# Reshaping a minibinder for a ribbon-helix-helix protein

The starting design is a 63-residue minibinder with four helices, modelled against a ribbon-helix-helix domain-containing protein from Acetobacteraceae.

Target: MCNLLQGRDPADFAQTSRSVRLSGRSTSVRLERVFWDALGEIATAEGVSVPRLIALLHDEAEDWFGDIDNLASLLRAACILYRRRSP

Starting design: SEEEEFKAFGLNLSDKDDRLSVIFMGLVIDYKVESGLSFIEALKTYKTKMPEAPKEMRELKAQ

This is the structural model for those sequences.
Amino acid sequence: MCNLLQGRDPADFAQTSRSVRLSGRSTSVRLERVFWDALGEIATAEGVSVPRLIALLHDEAEDWFGDIDNLASLLRAACILYRRRSP
Amino acid sequence: SEEEEFKAFGLNLSDKDDRLSVIFMGLVIDYKVESGLSFIEALKTYKTKMPEAPKEMRELKAQ
């Protein structure tokens, strides 16, 4: 499995946007390439697609604290903490 | 450090939304580690152990 935070090439921080359907609405998510790669690794380990993983994270966070104004922040936090704390 | 990694990736722990994201994901992932569940199962079940948001999260939301 690729170690996200060991490969800090400037190109790894280039941002791309992908459209994700959340609660029946199309939402654009802009993340650094390194985080898209990390989401892919988590999704594979969990047996879901990346869009499904994003929707699950979004829905549970929204259920807990209402509004998600910065979905990218949620996804970055998930990637960093999953890698650092989960064996 | 975690704080240095958060900052390097554009997360500012003084920002309300960024801090809420970190607290939430920390709770879910800590639950995953303690319980031995998959991440997805922990994400779906953590609330049965914590039916109300932690005090810090509630205080941040009230700001």
């Amino acid at each position: 499995m690729c170690n996200l935070l060991q490969g800090r090439d400037p190109a790894d921080f280039a941002q791309t946007s992908r459209s994700v359907r959340l609660s029946g609405r199309s939402t654009s998510v802009r993340l650094e390439r390194v985080f898209w790669d990390a989401l892919g690794e988590i999704a594979t380990a969990e047996g879901v697609s990346v869009p499904r993983l994003i929707a699950l994270l979004h829905d549970e966070a929204e259920d807990w604290f209402g509004d998600i104004d910065n979905l990218a922040s949620l996804l970055r936090a998930a990637c960093i903490l999953y890698r650092r704390r989960s064996p | 450090s975690e704080e240095e990694e958060f900052k390097a990736f554009g997360l500012n722990l003084s920002d309300k939304d960024d801090r809420l994201s970190v607290i939430f994901m920390g709770l879910v992932i800590d639950y995953k580690v303690e319980s031995g569940l998959s991440f997805i199962e922990a994400l779906k079940t953590y609330k049965t152990k914590m039916p109300e948001a932690p005090k810090e999260m509630r205080e941040l939301k009230a700001q």

Binder helix 2 lies across a largely hydrophobic target surface that includes L74, A77 and L81. Helix 1 covers target I80, helix 3 meets target E46 and L57, and the following loop and helix 4 gather around target W64 and F65.

All structures and binding outcomes here are computed, not measured. Each mutant is built on and compared with the template, the best design so far. Replacements always name binder residues.

## 1. F9W and I29V

Binder F9 touches target L5, F13, V34 and F35, while I29 meets target L81, Y82 and R85. Would this mutant be preferred over the template?

Prediction: No, they bind about equally, and the template stays. W9 shifts to target L4, F35 and I80, and V29 keeps only target L81. Both replacements may be tolerated, or their effects may cancel.

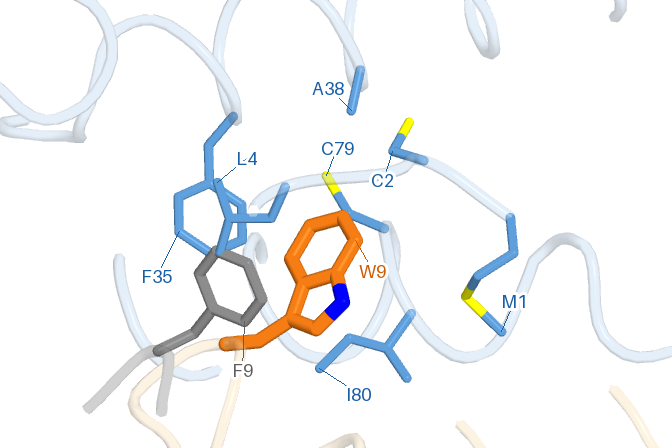
F9W near target L4, F35 and I80, with the old side chain gray, the new one orange and target residues blue. Throughout, dashed lines are the polar contacts of just the one model drawn; the text follows the consensus of the predictions, so the two can differ.

## 2. S21A and M25V

In helix 2, binder S21 rests against target S73 and L74, and M25 against target L57, L74, A77 and A78. Does this pair leave affinity unchanged?

Prediction: No, affinity increases, and both replacements enter the template. A21 keeps the same neighbours, while V25 covers target A77, A78 and L81. Alanine favors a helix and avoids burying a hydroxyl, and compact valine may suit the target's alanines, but either could supply the gain.

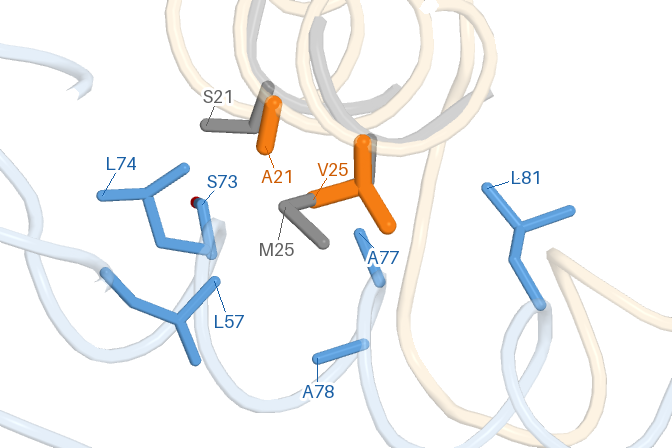
S21A and M25V beside target S73, L74, A77, A78 and L81.

## 3. V22I and P51S

Binder V22, in helix 2, grazes target A77 and L81, and loop residue P51 grazes target W64. How do these replacements change binding?

Prediction: They erode it and are dropped. I22 remains at the edge of contact, and S51 has no lasting partner. Losing proline may loosen the loop while isoleucine adds little in return.

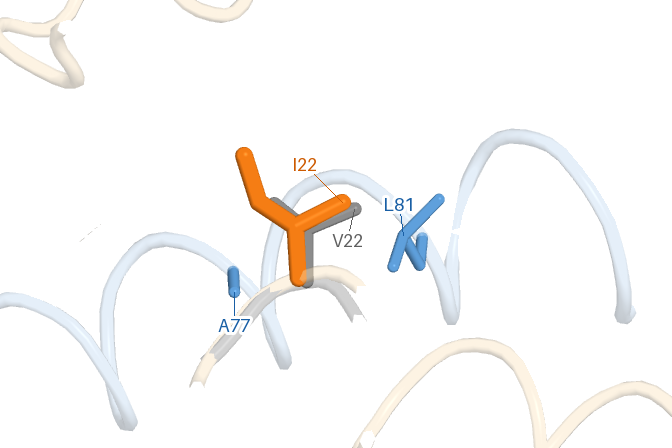
V22I with target A77 and L81.

## 4. L11F and D18S

Binder loop residue L11 sits against target S73, R76, A77 and I80, and D18 in helix 2 hydrogen-bonds to target S73. Is there any binding penalty?

Prediction: Yes, so the template stands. F11 reaches the same residues as leucine, but S18 loses the hydrogen bond. That loss, or a poorer fit for the rigid ring, could be responsible.

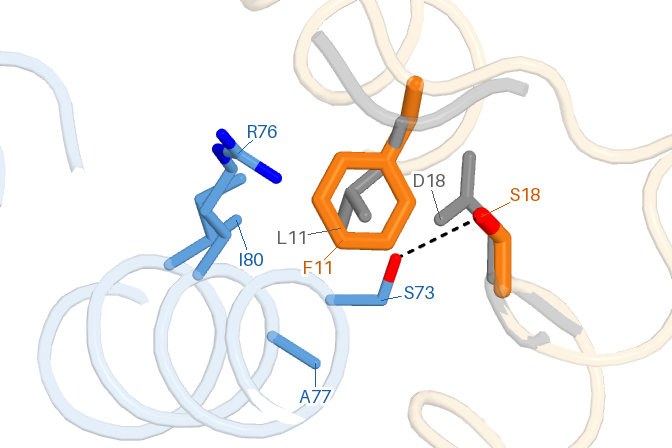
L11F and D18S facing target S73, R76, A77 and I80.

## 5. K16N and A21E

In helix 2, binder K16 only brushes target D69, while A21 lies against target S73 and L74. Would this mutant engage the target better than the template?

Prediction: No, the template binds better and is kept. N16 makes no stable contact. E21 reaches target F65 and hydrogen-bonds to target S73 and the L74 backbone, but these bonds may not repay the cost of burying a charge.

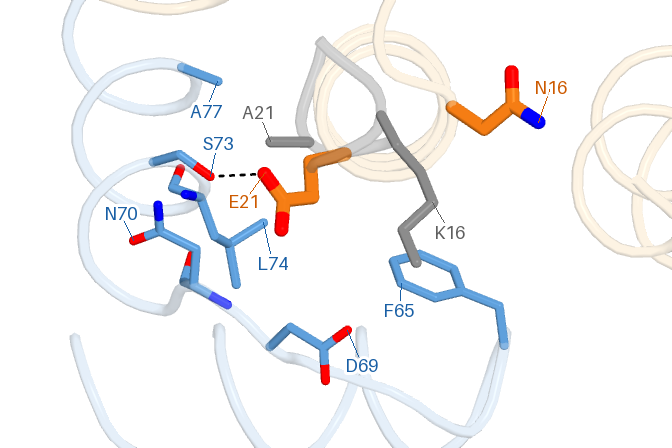
K16N and A21E among target F65, D69, S73 and L74.

## 6. F39I and P54W

Binder F39, in helix 3, contacts target E46, L53, L57 and Y82, and loop residue P54 leans on target W64. Is affinity left unchanged?

Prediction: No, it drops, and neither replacement is kept. I39 holds target E46 and Y82 but loses L53 and L57, while W54 still meets target W64. Isoleucine probably fills this hollow less fully, though the loop may also miss its proline.

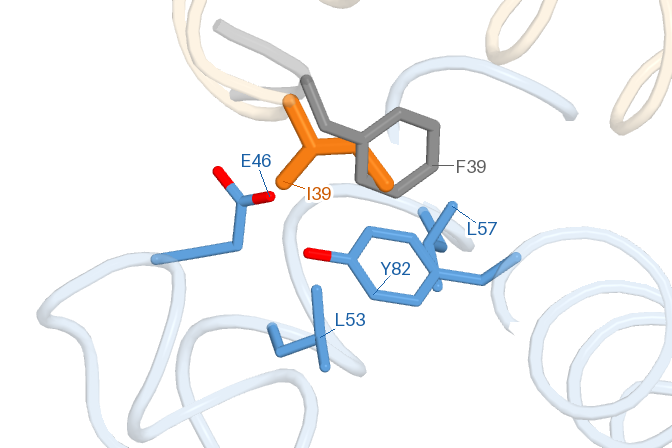
F39I with target E46, L53, L57 and Y82.

## 7. F9A and A53G

Binder F9, in helix 1, now touches target F35 and I80, and loop residue A53 touches target W64. What does this pair do to binding?

Prediction: It leaves binding about as it is, and the template stays. A9 retains target F35, and G53 scarcely reaches target W64. The ring at position 9 appears dispensable.

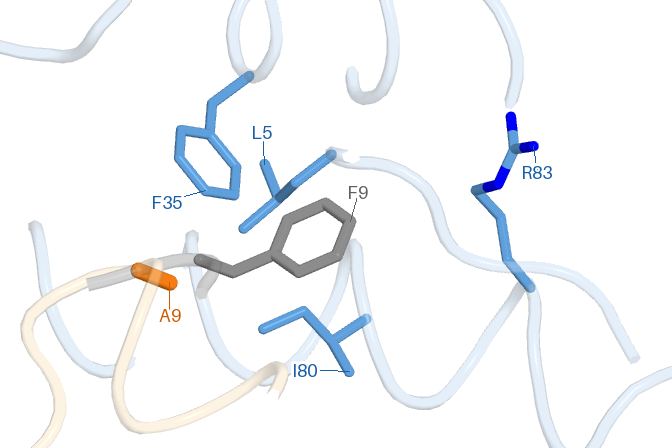
F9A near target L5, F35, I80 and R83.

## 8. A21I and E52F

Binder A21 faces target S73 and L74, while loop residue E52 skims target W64. Do these replacements carry a binding penalty?

Prediction: They do, and both are set aside. I21 has the same partners as alanine, and F52 still hardly meets target W64. With both a charged and a hydrophobic replacement at 21 appearing in losing mutants, size is a plausible limit there.

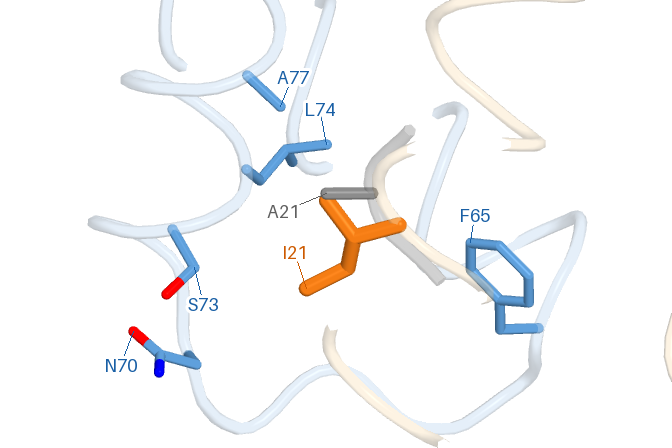
A21I beside target F65, S73 and L74.

## 9. E2Q and L20V

Binder E2, in helix 1, forms a salt bridge with target R84, and L20 in helix 2 touches target F65. Would this mutant be favored over the template?

Prediction: No, the template binds better and remains. Q2 gives up the salt bridge, while V20 still meets target F65. The lost charge pairing is a likely cause, though the shorter valine may contribute.

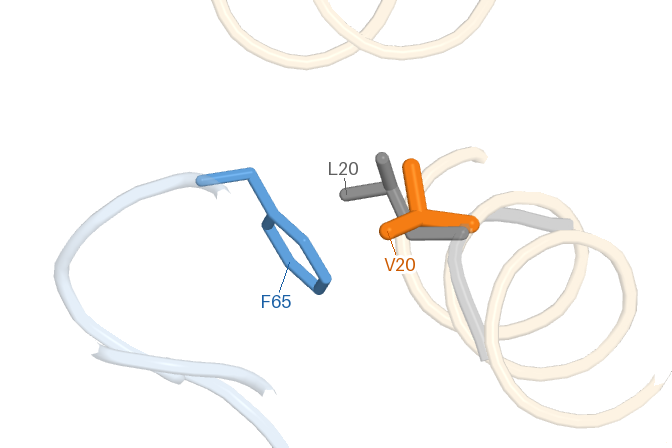
L20V next to target F65.

## 10. F6Y and L11K

Binder F6, in helix 1, covers target I80 and L81, and L11 touches target S73, R76, A77 and I80. Does affinity stay the same?

Prediction: No, it falls, and the pair is dropped. Y6 keeps target L81 and hydrogen-bonds to target R84, but leaves I80. K11 finds no steady partner. Polar groups seem poor substitutes for hydrophobic cover on this target helix.

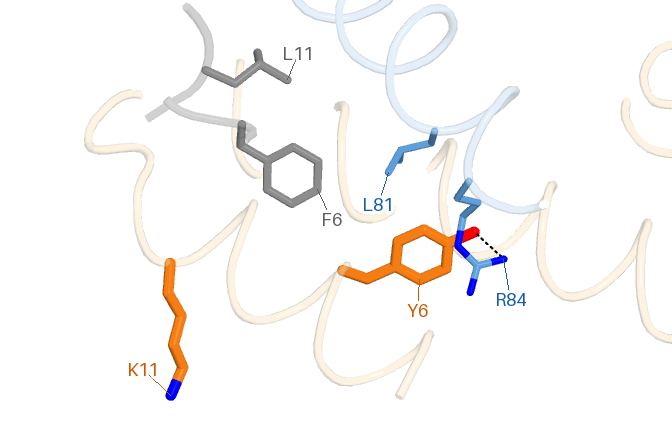
F6Y and L11K with target L81 and R84, the old binder overlaid on the new pose.

## 11. D17Y and I40V

Binder D17, in helix 2, touches target N70 near the like-charged D69. In helix 3, I40 meets target E46, V48 and L56. How does binding respond?

Prediction: It weakens, so the template holds. Y17 rests on target D69, and V40 keeps isoleucine's partners and its backbone hydrogen bond to target E46. Removing a repulsion might be expected to help, and these contacts do not clearly explain the loss.

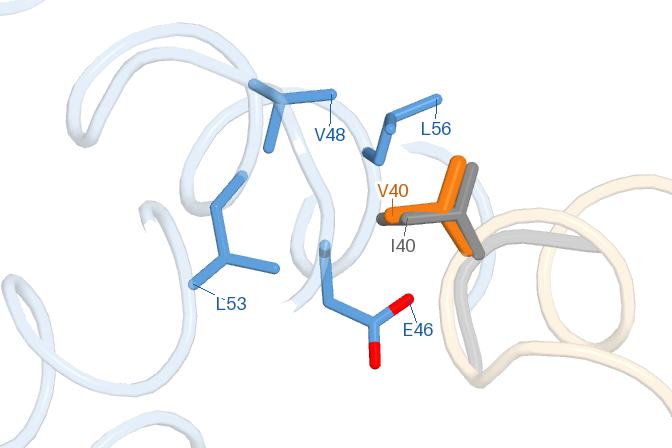
I40V among target E46, V48, L53 and L56.

## 12. F39N and A53W

Binder F39 lies among target E46, L53, L57 and Y82, and A53 adjoins target W64. Is there a binding cost?

Prediction: Yes, a large one, and neither replacement goes forward. N39 hydrogen-bonds to target E46 and touches Y82 but loses L53 and L57. W53 reaches target W64 and F65. As in mutant 6, losing the ring at 39 probably hurts, perhaps more so with a polar substitute, although tryptophan could also strain the loop.

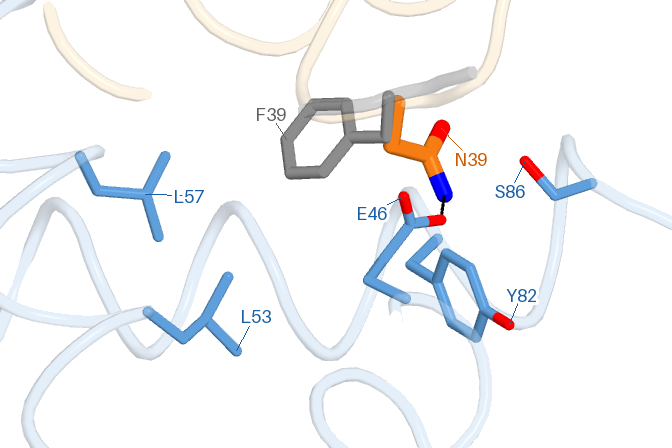
F39N with target E46, L53, L57 and Y82.

## 13. F9Q and V22F

Binder F9 contacts target F35 and I80, while V22 only just reaches target A77 and L81. Would this mutant be preferred for engaging the target?

Prediction: Yes, it binds better and becomes the template. Q9 keeps target I80, and F22 settles against target L81. Target R76 also gains a salt bridge with binder D18 and a hydrogen bond with the binder's G10 backbone. Phenylalanine may span a gap that valine and isoleucine cannot, though its effect is not isolated.

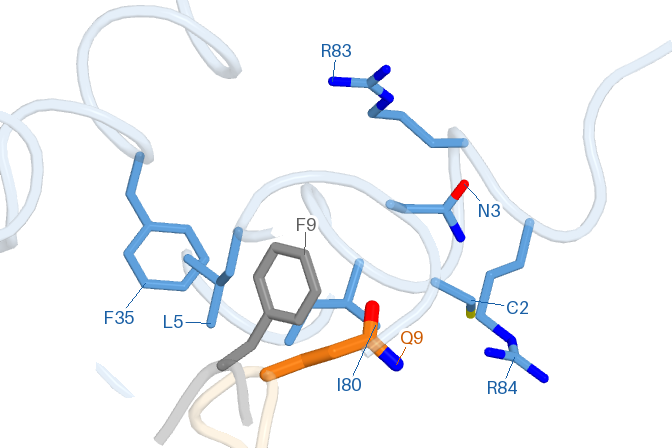
F9Q near target F35, I80, R83 and R84.

## 14. G26Y and M57W

Binder G26, in helix 2, makes faint contact with target L81 and R85, and M57 in helix 4 lies on target W64 and F65. Is affinity unchanged?

Prediction: No, it rises, and both replacements join the template. Y26 presses against target L81, and W57 keeps both aromatic partners. Added cover on the leucine, a broader ring against the aromatic pair, or removing a glycine from a helix could each help.

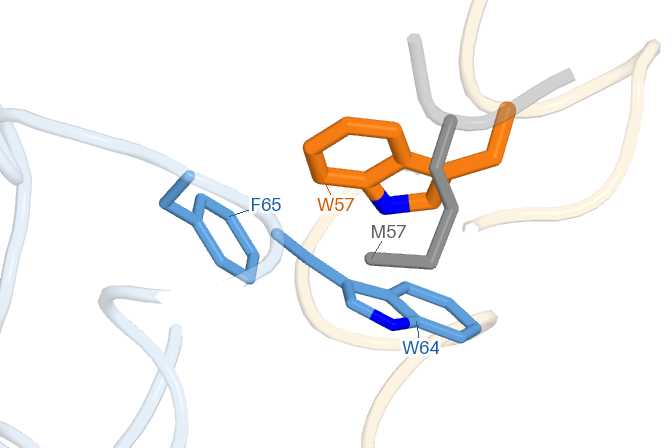
M57W against target W64 and F65.

## 15. A21V and I29M

In helix 2, binder A21 touches target S73 and L74, and I29 touches target L81, Y82 and R85. How do these replacements affect binding?

Prediction: They erode it sharply and are discarded. Both new residues keep the same partners, but elsewhere binder F6 loses target L81, and binder Q9 and G10 lose hydrogen bonds to target R83 and R76. Extra bulk at 21 may unsettle the fit, consistent with mutants 5 and 8, though M29 could share the blame.

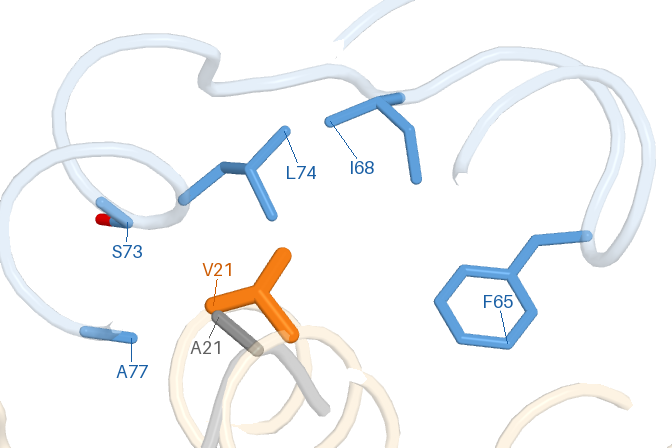
A21V beside target F65, I68, S73 and L74.

## 16. F6D and E52Y

Binder F6 now rests on target I80, L81 and R84, while E52 brushes target W64. Is there any binding penalty?

Prediction: Yes, a heavy one, and the template stays. D6 has no stable contact, and Y52 remains marginal. Binder E2 and Q9 also lose their links to target R84, I80 and R83, suggesting that the F6 ring anchors helix 1.

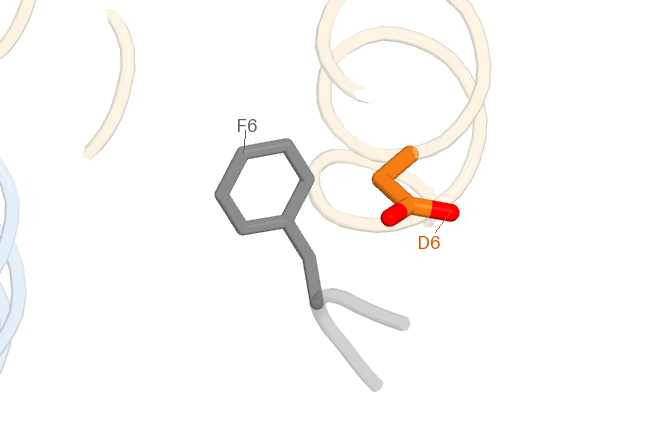
F6D with the old binder overlaid on the new pose and no target residue near enough to draw.

## What does this target want from a binder?

The best design is mutant 14, carrying F9Q, S21A, V22F, M25V, G26Y and M57W. It is predicted to bind far better than the starting design, with a confidently modelled interface.

Final design: SEEEEFKAQGLNLSDKDDRLAFIFVYLVIDYKVESGLSFIEALKTYKTKMPEAPKEWRELKAQ

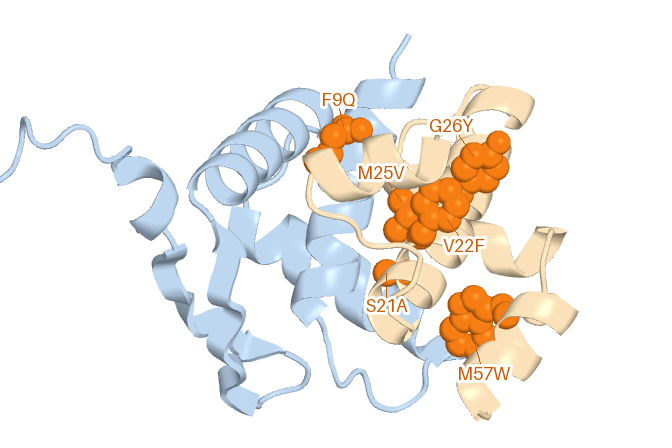
The final complex, with the target pale blue, the binder pale orange and side chains that differ from the start as orange spheres.

The predictions favor hydrophobic side chains sized to the surface they meet, although paired replacements make each position's role an inference. In binder helix 2, that means alanine at 21 against target S73 and L74, compact valine at 25 over target A77 and A78, and aromatic rings at 22 and 26 reaching target L81.

Around this core, they favor binder F6 and L11 on the target helix bearing A77 and I80, F39 beside target E46 and Y82, and F24 and W57 against target W64 and F65. Acidic binder residues E2 and D18 pair with target R84 and R76, while position 9 accepts varied side chains.

The predictions argue against enlarging A21, putting charges at 6 or 11, giving up the ring at 39, or removing the acids at 2 and 18.